# Side-chain replacements in a nanobody against a YdhG-like protein

The target was a YdhG-like domain-containing protein from Micromonosporaceae.

Target sequence: MTDIDEYIARHLVEPQAAIVQAVRKLMAVNAPDSREVISRGSPAWQGNKLIAIVSRSKTHITLAFARGAEFTDPYGMLEGIGTTTRHVKLKKLSDVDNPVLAEYVRQAVALDKS

Starting nanobody, numbered sequentially along the chain: QVQLQESGGGLVQPGGSLRLSCAASGDFSRVNSVGWYRQAPGHQRELVAVKNSQGIALYTESVKGRFTISRDNARKMVYLQMNSLKPEDTAVYYCNALQAYYSDDDDGDDDYWGQGTQVTVSS

All structures and changes in binding described here were computed, and none was observed experimentally.

## S33G and L58I

The mutant combining S33G in CDR1 with L58I in CDR2 had lower predicted affinity than the starting design. S33 had hydrogen-bonded to the backbone of target R10, and L58 had rested against target M1, D5 and A9. Removing the serine side chain or moving the leucine's branch point may have loosened this fit, but the mutant could not be placed reliably.

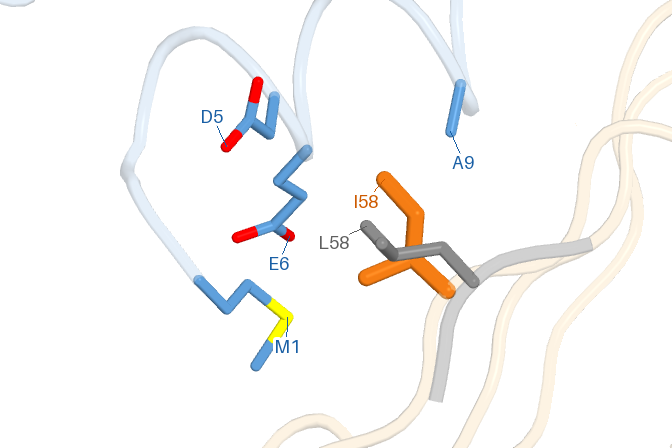
L58I beside target M1, D5, E6 and A9, with the old side chain in gray, the new one in orange and target residues in blue. Here and below, any dashes link polar atoms that lie close in one sampled model; the text goes by what most predictions agree on, which may be fewer bonds.

## D104V

The CDR3 replacement D104V was expected to give a weaker binder than the starting design. D104 had made no persistent contact with the target, and the mutant's binding mode was uncertain, so the contacts offered no explanation.

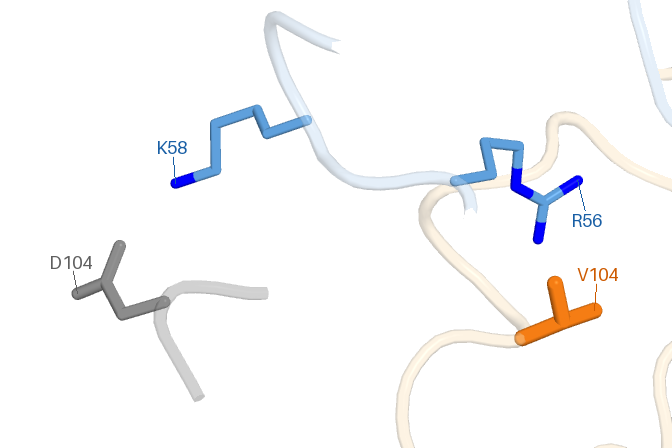
D104V overlaid on the earlier design's pose, with target R56 and K58.

## Q54F and G108W

Predicted affinity was lower with Q54F in CDR2 and G108W in CDR3. Q54 had lain against target V13 and E14, hydrogen-bonding to the E14 backbone, while G108 had only grazed target R56. Phenylalanine lacks a hydrogen-bonding side chain, and tryptophan restricts a loop more than glycine does, but no dependable complex emerged to distinguish these effects.

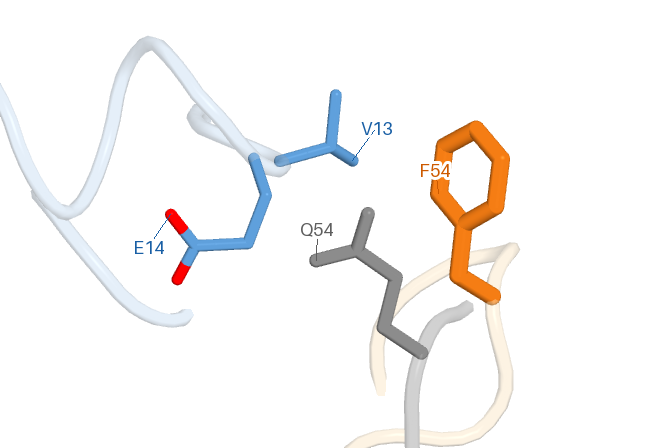
Q54F with target V13 and E14.

## Y102R and D109K

Together, the CDR3 replacements Y102R and D109K made an expected weaker binder. Y102 had covered target R56, S57 and K58, and D109 had formed a hydrogen bond to target H11 and a salt bridge with R56. Although the mutant's position was unresolved, repulsion between the new positive charges and this basic patch was a plausible cause.

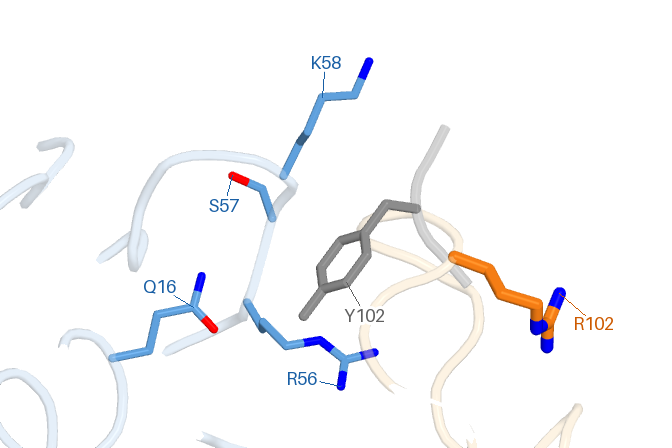
Y102R superimposed on the earlier design's pose, with target Q16, R56, S57 and K58.

## Q54H and D104Y

With Q54H and D104Y, predicted affinity was lower than in the starting design. Histidine may not have reproduced the glutamine's hydrogen bond to the backbone of target E14, and tyrosine added bulk where there had been no lasting contact. The modelled complex was too uncertain to implicate either.

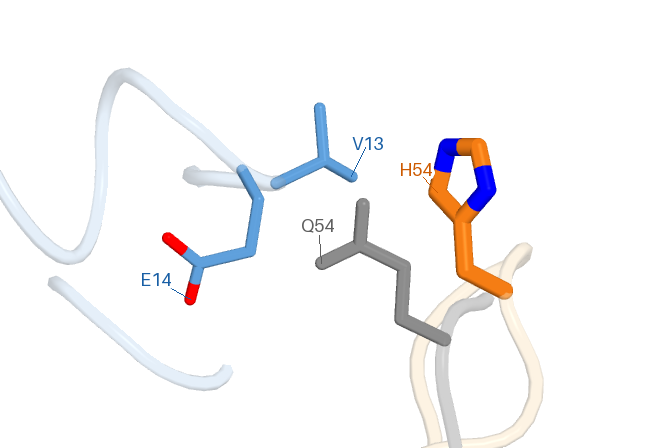
Q54H beside target V13 and E14.

## A100V

The mutant carrying A100V in CDR3 was expected to be a stronger binder, and it became the current lead. Alanine had scarcely reached target R56, whereas valine sat against both H11 and R56. Its extra methyl groups probably filled space between the histidine ring and the arginine side chain.

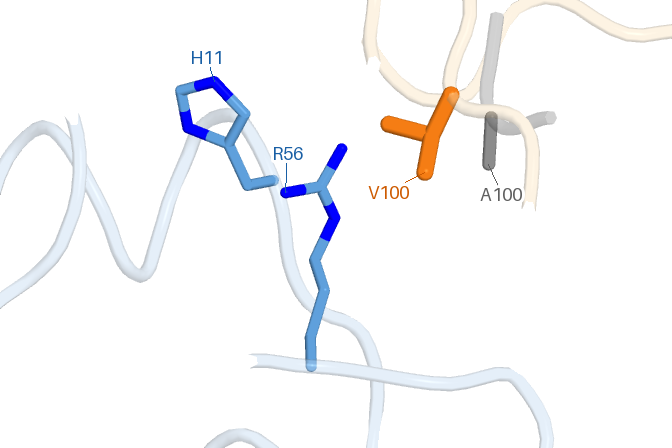
A100V with target H11 and R56.

## Q54L

Adding Q54L to the current lead gave much lower predicted affinity. Leucine could not supply a side-chain hydrogen bond to the backbone of target E14, which may have mattered in this design, although no trustworthy placement was obtained.

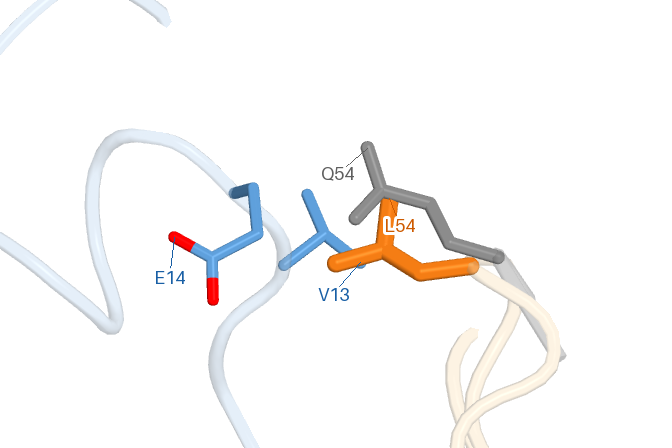
Q54L laid onto the earlier design's pose, with target V13 and E14.

## N96Y and D107L

A far weaker binder was predicted for N96Y with D107L, both in CDR3. N96 had hydrogen-bonded to target R10, and D107 had formed a salt bridge with target R56. Tyrosine may have crowded R10, and leucine offered R56 no countercharge, but their contributions could not be separated and the binding mode was unresolved.

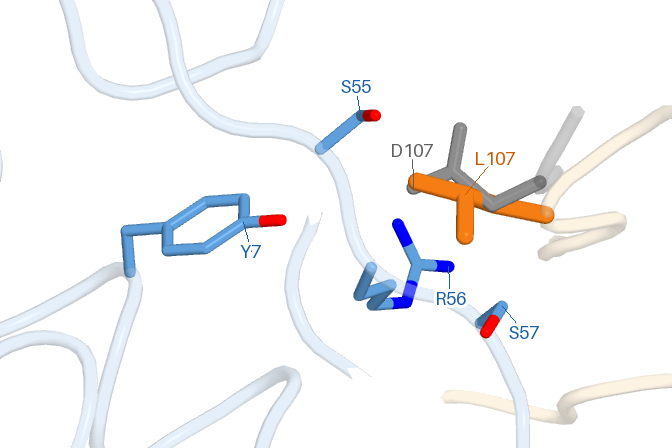
D107L overlaid on the earlier design's pose, with target Y7, S55, R56 and S57.

## Q54N and V100E

Predicted affinity was much lower for the mutant with Q54N and V100E. The first replacement shortened the side chain that had reached the backbone of target E14. The second put a carboxylate, which is costly to bury, where valine had met target H11 and R56. Either could have interfered, and the mutant's contacts could not be assigned.

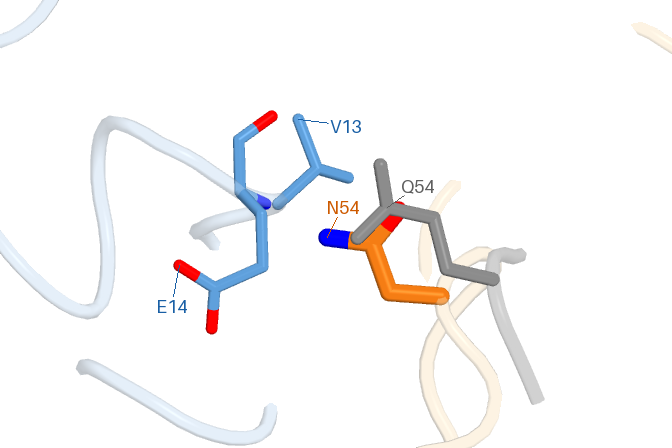
Q54N with target V13 and E14.

## N32F

N32F, in CDR1, was expected to make the current lead a weaker binder. In that design, N32 hydrogen-bonded to the backbone of target R10. Phenylalanine instead spread over target R10, H11, L12 and V13, while binder D107 lost its contact and salt bridge with target R56. The broader contact apparently did not repay those polar losses in this setting.

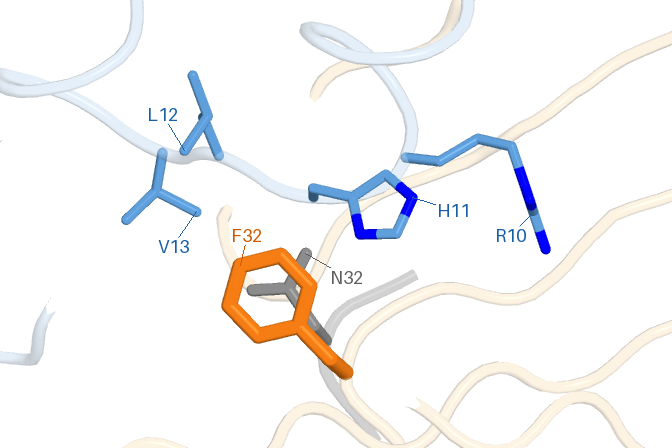
N32F beside target R10, H11, L12 and V13.

## N52L and Y59G

The CDR2 pair N52L and Y59G gave far lower predicted affinity. N52 had touched target V13 and hydrogen-bonded to the backbone of target L12, a bond that a leucine side chain cannot make. Y59 had only brushed target M1, though glycine might have destabilized the binder's strand. Both explanations remained tentative without a reliable complex.

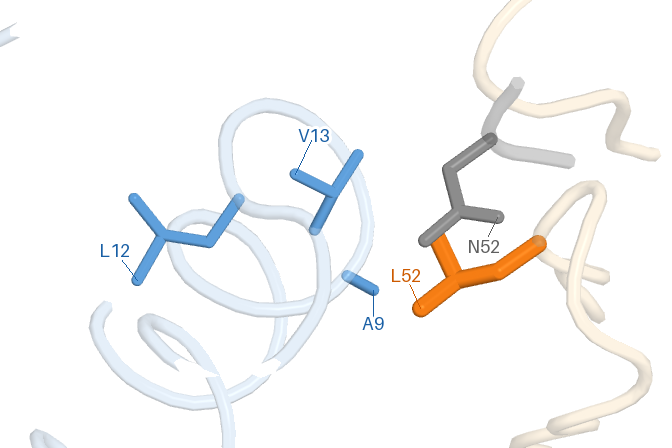
N52L with target A9, L12 and V13.

## D104G and D107P

Predicted affinity was higher with D104G and D107P in CDR3, and this mutant, which retained V100, became the current lead. G104 came lightly against target K58, and P107 stayed against target R56 without the former salt bridge. Binder D105 gained a backbone-to-backbone hydrogen bond with target K58, and binder Y102 a hydrogen bond to target Q16. Meanwhile, binder N52 moved from target L12 and V13 to A9, and binder V50 lost contact with target R10. Flexible glycine and rigid proline may together have reshaped the loop favorably, but neither was tested alone.

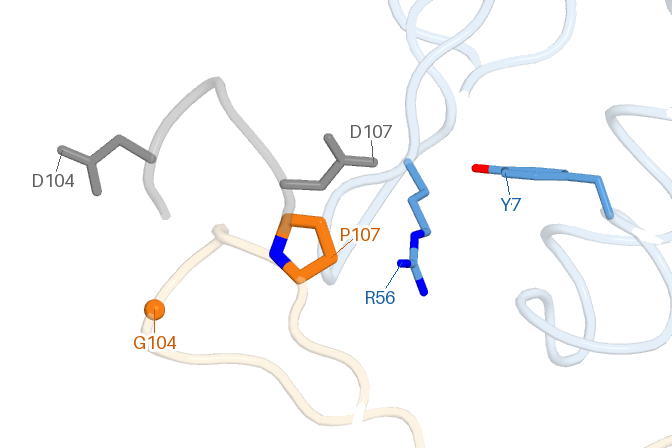
D107P and D104G, with target Y7 and R56.

## N52L and Y59E

The mutant with N52L and Y59E was expected to be a much weaker binder than the current lead. Local contacts changed little: L52 still met target A9, which binder L58 now also touched, and E59 remained marginal to target M1. However, the hydrogen bonds from binder Y37 to target E6 and from binder D105 to the target K58 backbone disappeared. This suggested a wider shift that could not be traced to one replacement.

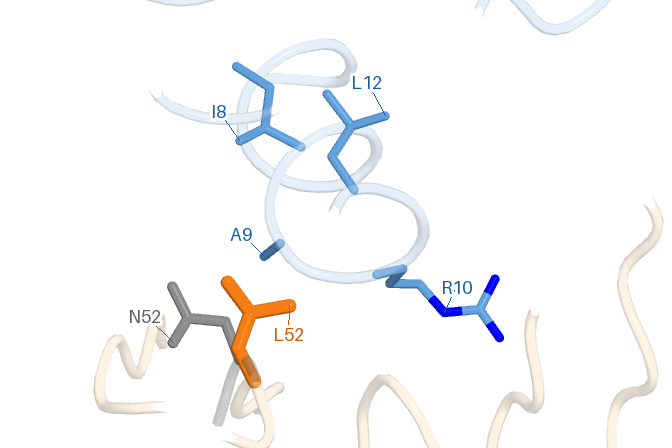
N52L with target I8, A9, R10 and L12.

## N32F and Y59T

Combining N32F with Y59T gave higher predicted affinity, and both were carried forward in the current lead. F32 again exchanged a hydrogen bond to the target R10 backbone for contact with R10 through V13, while binder T59 hardly reached target M1. Binder N52 now hydrogen-bonded to the backbone of target A9 instead of resting against it, and binder Q54 regained its V13 contact and E14 backbone bond. With proline at binder position 107, there was no longer a salt bridge there to lose. That could explain the contrast with N32F alone, but so could Y59T.

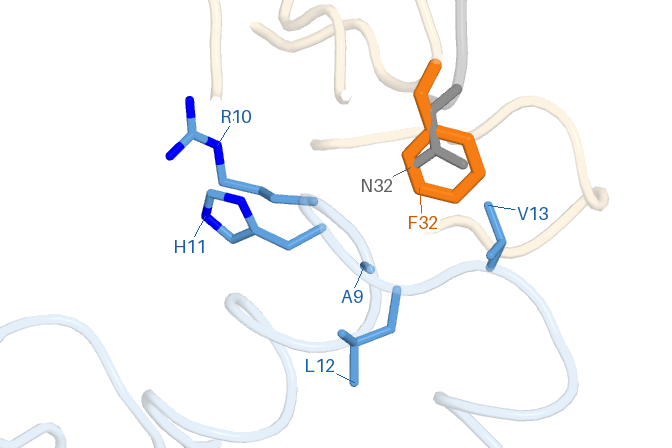
N32F beside target A9, R10, H11, L12 and V13.

## Q54L and D111E

Predicted affinity was essentially unchanged by Q54L with D111E, so the current lead was kept. L54 remained against target V13 and E14 without the backbone hydrogen bond, and E111, in CDR3, preserved the salt bridge with target R10.

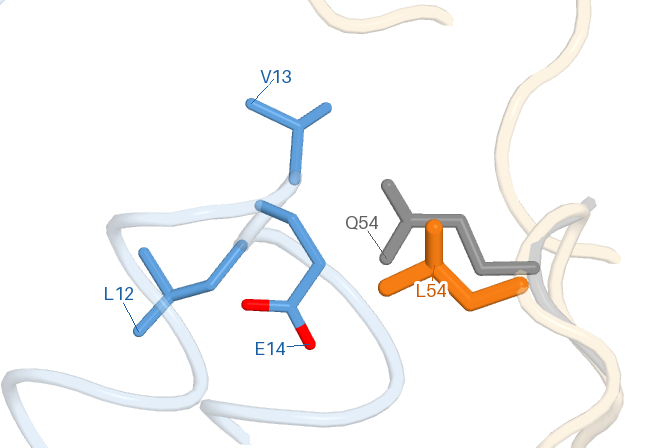
Q54L with target L12, V13 and E14.

## Q54L

On its own, Q54L left predicted affinity about level with the current lead and was not retained. Leucine kept the contacts with target V13 and E14, but the backbone bond was lost, as was the contact of binder L98 with target H11. Given the large predicted loss from this replacement earlier, the hydrogen bond may have become dispensable once the rest of the interface had changed.

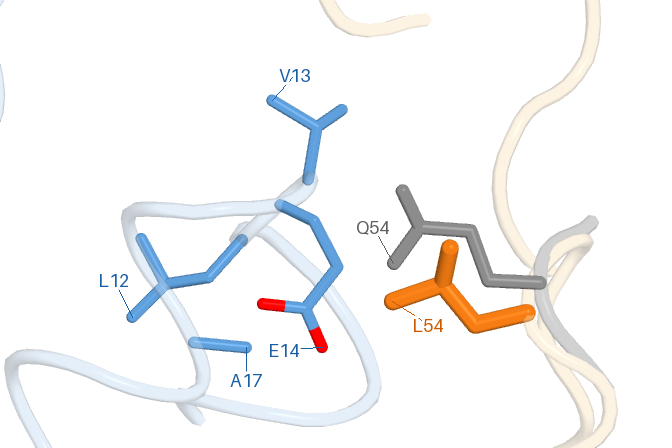
Q54L with target L12, V13, E14 and A17.

## P107Q and D111Y

P107Q with D111Y produced an expected far weaker binder. The pair removed both the proline that had lain against target R56 and the carboxylate that had paired with target R10. A looser loop, an uncompensated arginine or both could have been responsible, as the mutant had no well-defined placement.

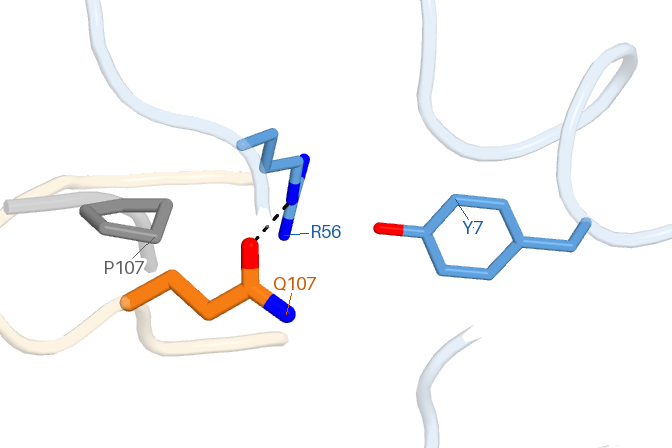
P107Q with target Y7 and R56.

## D111E

D111E alone made little difference to predicted affinity, and the current lead stood. Glutamate maintained the salt bridge with target R10, although binder L98 lost contact with that arginine. The site appeared to accept either length of acidic side chain.

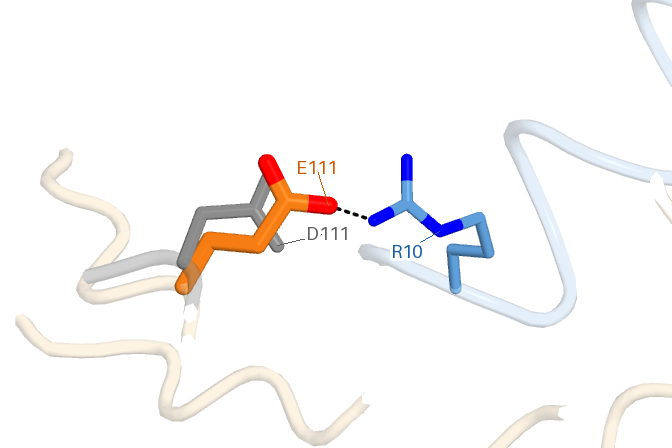
D111E with target R10.

## The final design

The best design carried N32F, Y59T, A100V, D104G and D107P. Its predicted affinity was much higher than that of the starting nanobody, and its interface was modelled with confidence.

Final sequence: QVQLQESGGGLVQPGGSLRLSCAASGDFSRVFSVGWYRQAPGHQRELVAVKNSQGIALTTESVKGRFTISRDNARKMVYLQMNSLKPEDTAVYYCNALQVYYSGDDPGDDDYWGQGTQVTVSS

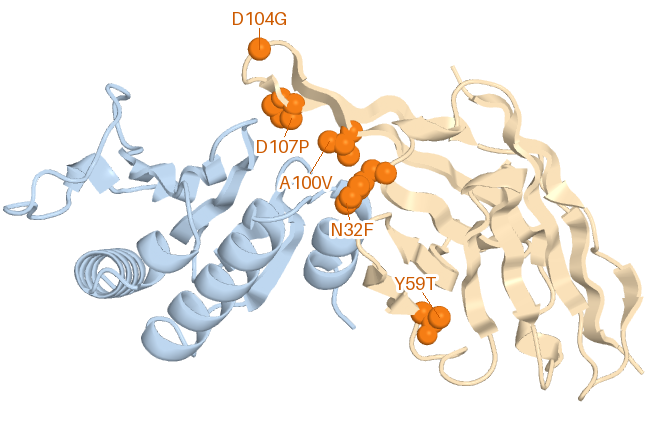
The final complex, with the target in pale blue, the binder in pale orange and side chains that differ from the start as orange spheres.

## What the predictions favored

The modelled interface centered on target R10. Binder S33 hydrogen-bonded to its backbone, Y37 and N96 provided further hydrogen bonds, and position 111 supplied an acid, either aspartate or glutamate. Nonpolar binder residues surrounded this polar center, with L47, V50, I56 and L58 along the target's N-terminal helix, and L98 and V100 against target H11. Valine at 100 was the only replacement predicted to help by itself.

Around target R56 to T59, the predictions favored an acid at binder position 109, tyrosine at 102, and the G104 and P107 pair, which accompanied new backbone bonding by D105. Phenylalanine at 32 was favored only in that later design, together with threonine at 59. Binder position 54 preferred glutamine early on, but later tolerated leucine.

The predictions argued against valine at 104 and, from combined replacements only, against positive charges facing target R56 and K58, tyrosine in place of the R10 partners at 96 and 111, glutamate at 100 and leucine at 52.